Designing a minibinder for a lasso peptide B2 protein

How can a small helical protein cover a surface that mixes oily side chains with polar backbone groups, when burying the first is rewarded and burying the second without a partner is costly? This is the problem posed by a site on the lasso peptide biosynthesis B2 protein from Rhodococcus.

The target sequence: MTTALGLERSEIAVGFPRMVTVRVAVAVARFLAACKPVQIERTLGILARGAKPASAQHATRIRKEVVAVSSRCAGQYCLQRAIAVVLLSRIEGVWPDWCAGARIDPFMAHSWIEVDGAPVGEVFTNGFYAKMITVTARKEQG

The starting binder, 65 residues in three helices: MDKKEKKFMEIFDYALKIADEKGIAFTEEELFNIMEELGFDKKDLEEHLEEFIKFLKRYQKKKEQ

All structures and changes in binding here are computed, and no measurement confirms them. Each round makes substitutions in the incumbent, the best binder so far, and is judged against it.

1. Is the variant with Asp13 to Met, Asp20 to Ser and Ile53 to Phe a predicted improvement over the starting binder? Yes, and it becomes the incumbent. In the first helix, Met13 adds the target's Ile133 to an existing contact with Pro37, while Ser20 stays against the target's Leu79 but gives up the aspartate's hydrogen bonds. In the third helix, Phe53 reaches the target's Phe107 as well as Ile104. The binder's Glu21 loses a backbone hydrogen bond. More nonpolar coverage plausibly helps, but no single substitution can be credited.

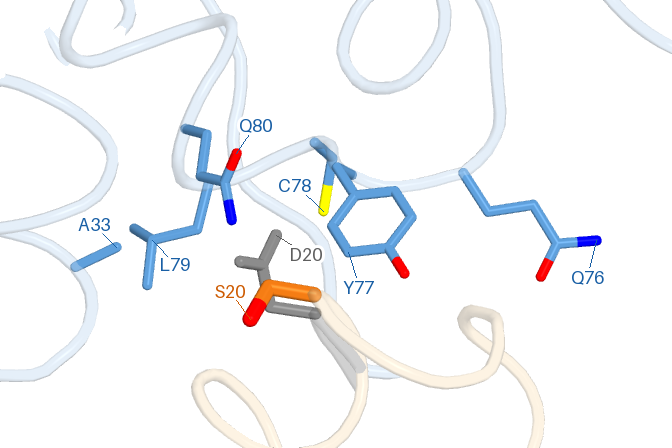
Asp20 to Ser near the target's Cys78 and Leu79, with the old side chain gray, the new one orange and target residues blue. Here and below, any dashes link polar atoms that lie close in one sampled model; the text follows the consensus of the predictions, so the two can differ.

2. Would Phe26 to Leu be preferred for engaging the target? Yes, it is predicted to bind far better and is carried forward. Either residue in this loop position touches the target's Phe107 and pairs with it backbone to backbone, so the local contacts do not explain the gain. Elsewhere, the binder's Ser20 gains hydrogen bonds to the target backbone at Cys78 and Leu79, and its Tyr14 meets the target's Pro37. Leucine may let the whole binder seat better.

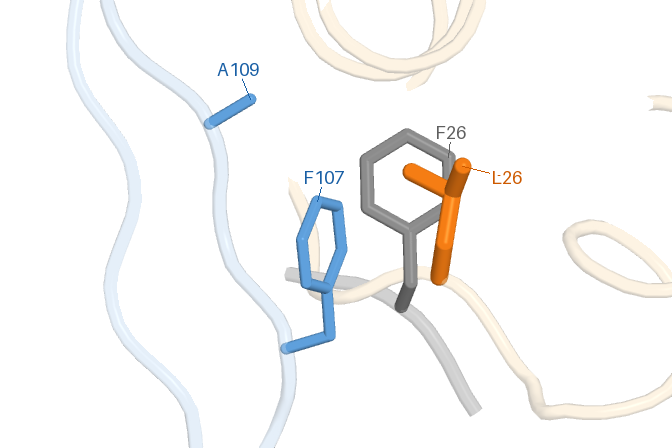
Phe26 to Leu beside the target's Phe107 and Ala109.

3. Is Phe52 to Met expected to strengthen the binder's hold? No, predicted binding gets weaker. Methionine in the third helix still touches the target's Phe107, but the binder's Met9 and Phe12 lose contacts, and its Glu28 comes near the target's like-charged Asp105. The rigid ring may brace the helices better than a flexible chain does.

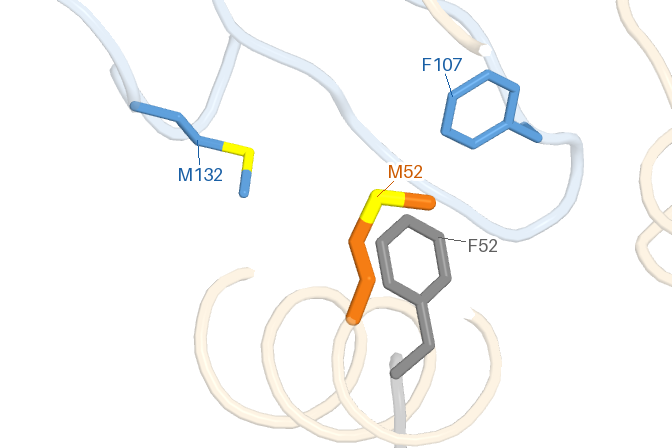
Phe52 to Met with the target's Phe107 and Met132.

4. Would ordering Ser20 to Thr give a better binder? No, a far worse one, by prediction. Threonine keeps the hydrogen bonds to the target backbone at Cys78 and Leu79 and adds another at Gln76. However, it leans on Tyr77 instead of Leu79, and the binder's Leu16 and Lys17 come away from the target's Leu79 and Pro37, respectively. The extra methyl group seems to unseat the first helix.

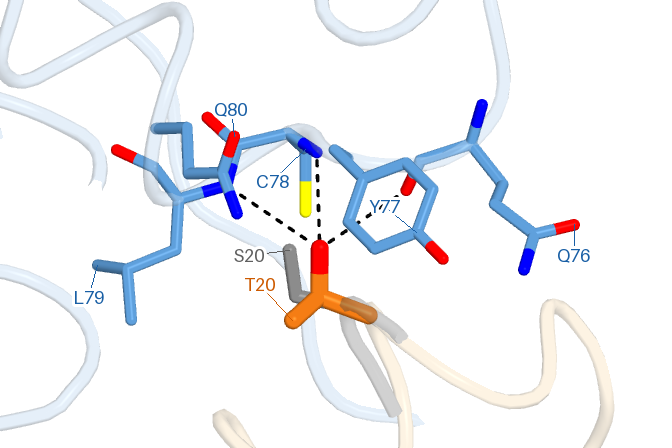
Ser20 to Thr beside target residues Gln76 through Gln80.

5. Is the variant with Leu16 to Thr, Ser20 to Val and Gly23 to Phe an improvement? No, it is computed to be a large step backward. Thr16 abandons the leucine's pocket, formed by the target's Leu79, Ala109, His110 and Ser111, for Ala100 and Gly101. Val20 moves against that pocket but has no hydroxyl for hydrogen bonding, and Phe23 in the loop rests on the target's Gln76. The whole binder shifts, and the blame cannot be divided.

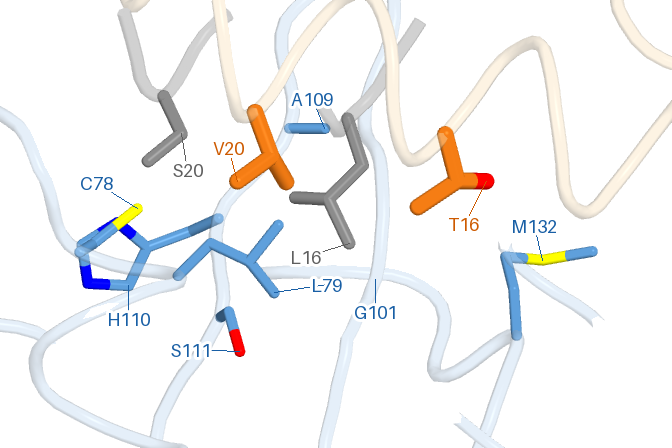
Ser20 to Val and Leu16 to Thr among target residues including Leu79, Ala109 and His110.

6. Would the variant with Ala15 to Met, Lys17 to Leu and Glu21 to Val be preferred? No, the incumbent is predicted to bind far better. In the first helix, Met15 only grazes the target's Phe107, against which alanine sat snugly. Leu17 cannot reproduce the lysine's hydrogen bonds to the target backbone at Ala33, Ala34 and Cys35. Val21 lacks the backbone bond to the target's Gln76 that Glu21 has by now regained. The binder changes position, and any of these losses could contribute.

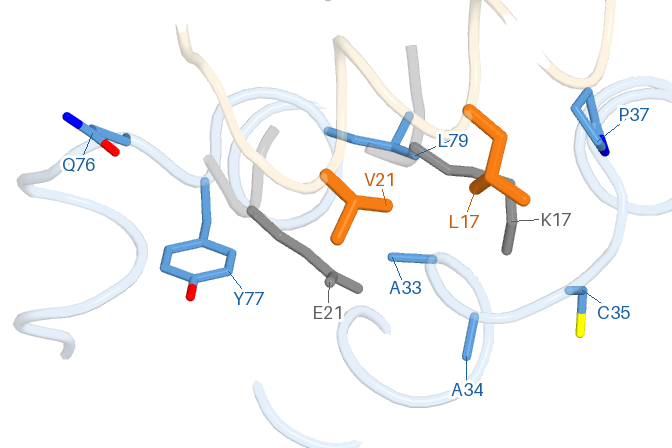
Lys17 to Leu and Glu21 to Val near the target's Ala33, Cys35, Gln76 and Tyr77.

7. Does Glu21 to Pro strengthen the modelled hold? No, it weakens it. Proline still lies against the target's Tyr77, but the backbone hydrogen bond to Gln76 disappears, and the binder's Ala19 leaves the target's Ala109. Proline lacks an amide hydrogen and constrains the chain, which may distort the end of the first helix.

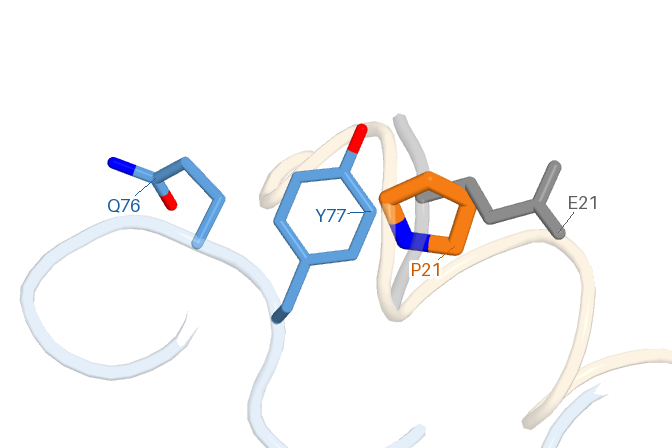
Glu21 to Pro beside the target's Gln76 and Tyr77.

8. Would ordering Ala19 to Gln give a better binder? No, the prediction is for a much worse one. Alanine in the first helix simply rests on the target's Ala109, whereas glutamine also touches Met108 and hydrogen-bonds to the Ala109 backbone. Meanwhile, the binder's Lys17 loses the target's Ala33 and Pro37, and its Ser20 stops packing on Leu79. The longer side chain probably levers its neighbors out of place.

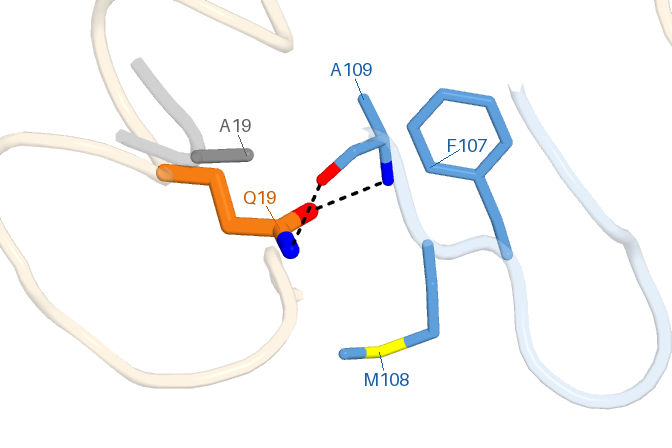
Ala19 to Gln beside the target's Phe107, Met108 and Ala109.

9. Is the variant with Phe12 to Ile, Ala19 to Gly and Ala25 to Phe an improvement? No, it is predicted to fall far behind. Phe12 spreads from the first helix across the target's strands, while isoleucine keeps only Gly101, Ala102 and Met132. Gly19 makes no lasting contact, and Phe25 in the loop trades the target's Pro106 for Met108. Thinner packing is a likely cause, though no substitution is isolated.

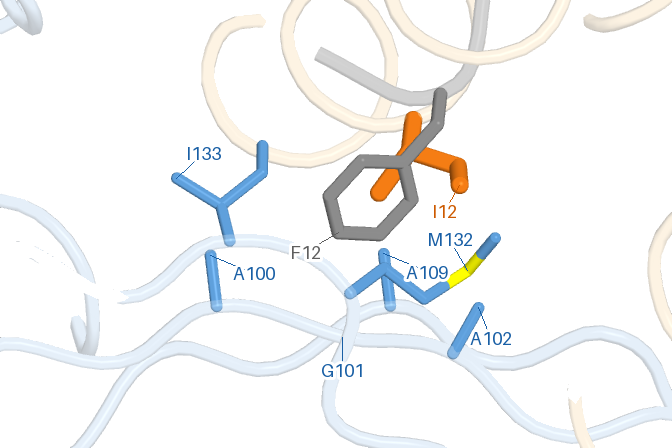
Phe12 to Ile over target residues including Gly101, Ala102, Met132 and Ile133.

10. Would Leu56 to Val be preferred for engaging the target? Yes, it is predicted to bind better and becomes the incumbent. This third-helix position keeps the target's Met132 and exchanges Ala102 and Phe107 for Ile104. The binder's Tyr59 also gains the target's Lys131. A shorter nonpolar side chain may let the helix settle more comfortably.

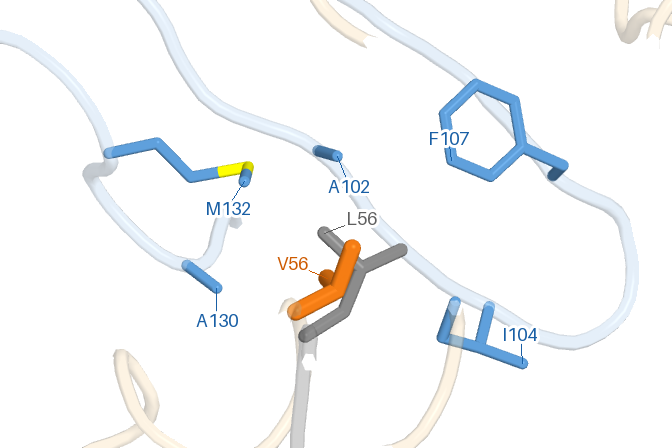
Leu56 to Val among target residues including Ile104, Phe107 and Met132.

11. Is Gln60 to Arg expected to strengthen the hold? No, predicted binding stays roughly where it was, so glutamine remains. Just past the third helix, glutamine lies against the target's Ala130, whereas arginine merely brushes Ala130 and Ile104. The new charge finds no partner, and this peripheral contact seems to matter little.

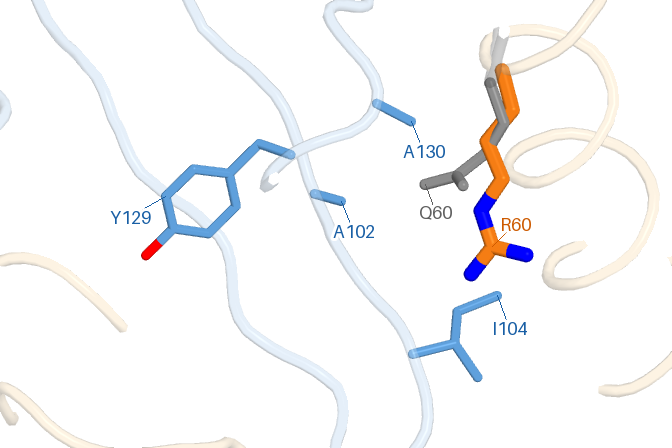
Gln60 to Arg near the target's Ile104 and Ala130.

12. Would ordering Glu21 to Tyr give a better binder? No, it is modelled as far worse. Like proline, tyrosine keeps contact with the target's Tyr77 but loses the backbone bond to Gln76. The binder's Phe12, Met13 and Lys17 each shed a contact too, suggesting that the bulky ring disturbs the seating of the first helix.

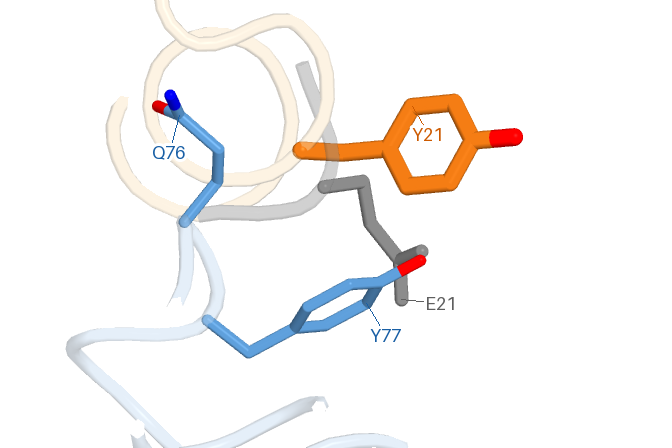
Glu21 to Tyr beside the target's Gln76 and Tyr77.

13. Is Glu21 to Ala a predicted improvement over the incumbent? No, it is on par, and glutamate stays. Alanine gives up the target's Tyr77 but preserves the backbone bond to Gln76, the reverse of proline and tyrosine. The placement of the backbone here apparently matters more than side-chain packing.

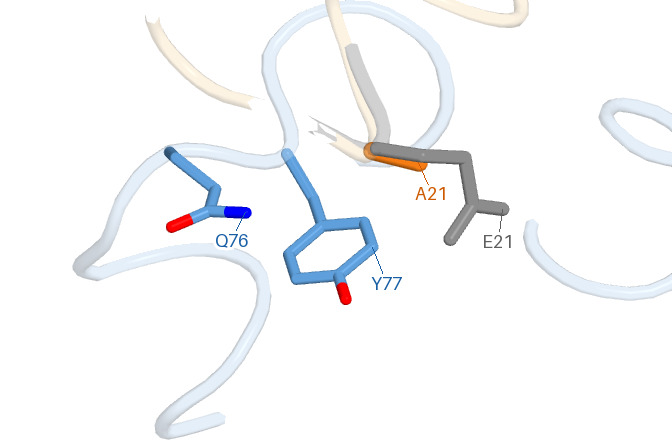
Glu21 to Ala beside the target's Gln76 and Tyr77.

14. Would Asp2 to Ser be preferred? No, neither version is predicted to bind better, and the incumbent stands. At the start of the binder chain, neither residue makes lasting contact with the target, so removing the charge presumably leaves the interface alone.

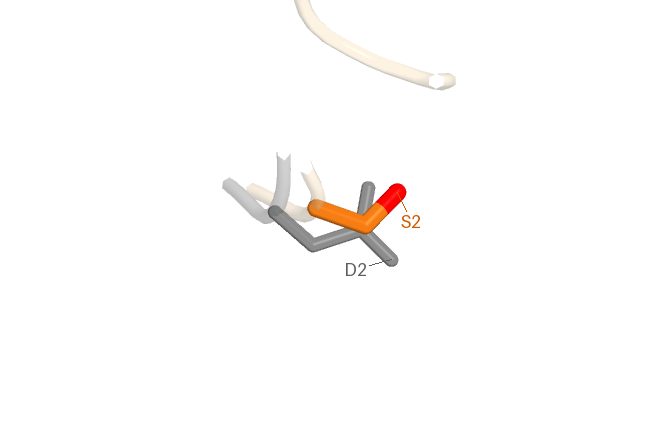
Asp2 to Ser, with no target residue close enough to be drawn.

15. Does Ser20 to Asp strengthen the computed hold? No, it becomes much weaker. Restoring the original aspartate keeps the hydrogen bonds to the target backbone at Cys78 and Leu79, and adds bonds to Gln80 and packing on Tyr77, which the binder's Glu21 no longer touches. As with threonine, extra bonds do not pay. The spot may be too tight for more than serine, and partly burying a charge could add to the cost.

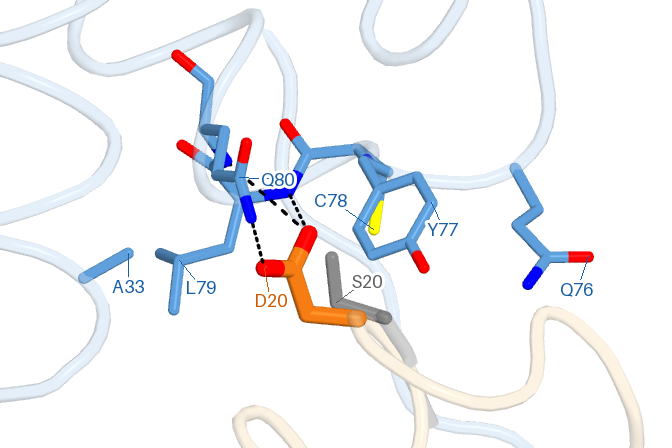
Ser20 to Asp beside target residues Gln76 through Gln80.

16. Would ordering Glu21 to Ala, Leu38 to Ala and Phe53 to Tyr together give a better binder? No, a far worse one is predicted. Ala21 now only skims the target's Gln76 and Tyr77, and Tyr53 keeps the target's Ile104 but loses Phe107. The binder's Leu38, in the second helix, has no lasting target contact, nor does its replacement. Since Ala21 alone is tolerated, the cause presumably involves the other substitutions or their combination.

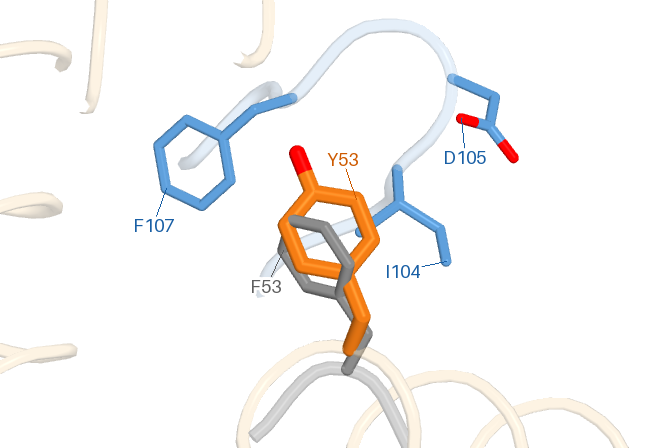
Phe53 to Tyr near the target's Ile104, Asp105 and Phe107.

17. Is Phe53 to Tyr alone an improvement? No, its predicted binding is on par, and phenylalanine is kept. Tyrosine again touches the target's Ile104 without Phe107, so that loss appears affordable. Suspicion for the previous round therefore falls on the binder's Leu38, which may support its fold, although a combined effect remains possible.

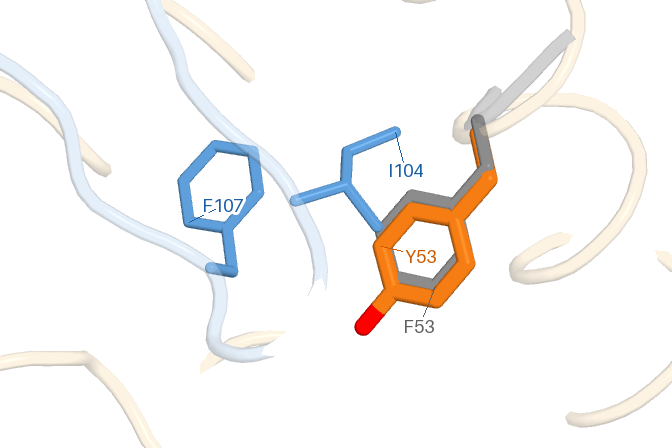
Phe53 to Tyr beside the target's Ile104 and Phe107.

18. Would Gly23 to Asn be preferred? No, the incumbent is predicted to bind better. Both residues barely reach the target's Gln76, and farther off the binder's Met13 loses the target's Glu41. The local contacts offer no explanation, though glycine's flexibility may suit the turn after the first helix.

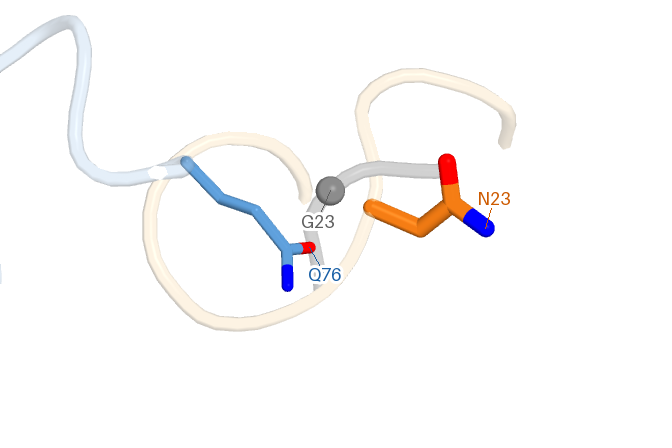
Gly23 to Asn near the target's Gln76.

The best design is the incumbent from round 10, carrying Asp13 to Met, Asp20 to Ser, Phe26 to Leu, Ile53 to Phe and Leu56 to Val. It is predicted to bind far better than the starting binder, with a confidently modelled interface.

Its sequence: MDKKEKKFMEIFMYALKIASEKGIALTEEELFNIMEELGFDKKDLEEHLEEFFKFVKRYQKKKEQ

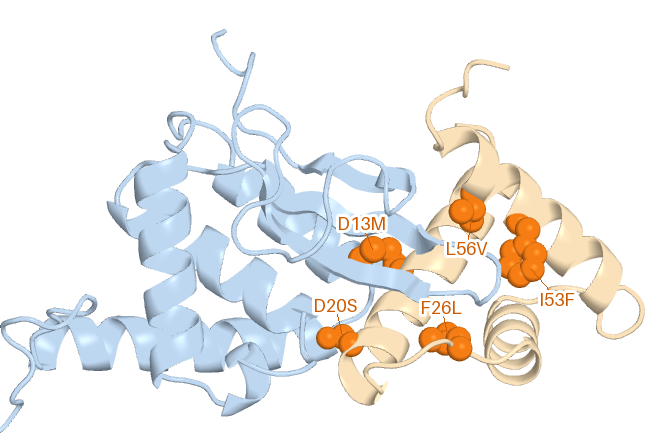
The final complex, with the target pale blue, the binder pale orange and side chains that differ from the start as orange spheres.

What does this target want from a binder? The predictions favor a nonpolar face on the first helix, with Phe12 over the target's strands, Met13 against its Pro37 and Ile133, and Leu16 between its Leu79 and His110. The binder's Lys17 and Ser20 supply hydrogen bonds to the target backbone. The choices at 12, 13, 16 and 17 are less certain, because they change only alongside other substitutions. Around the target's Ile104, Phe107 and Met132, the predictions favor leucine at binder position 26, phenylalanine at 52, either phenylalanine or tyrosine at 53, and compact valine at 56.

The predictions also favor keeping the end of the binder's first helix small and undistorted, with alanine at 19, serine at 20, glutamate or alanine at 21 and glycine at 23. They argue against larger side chains at 19 and 20, even ones that add hydrogen bonds, and against proline or tyrosine at 21. Leu38 is prudently left in place, while the substitutions tried at 2 and 60 make little predicted difference.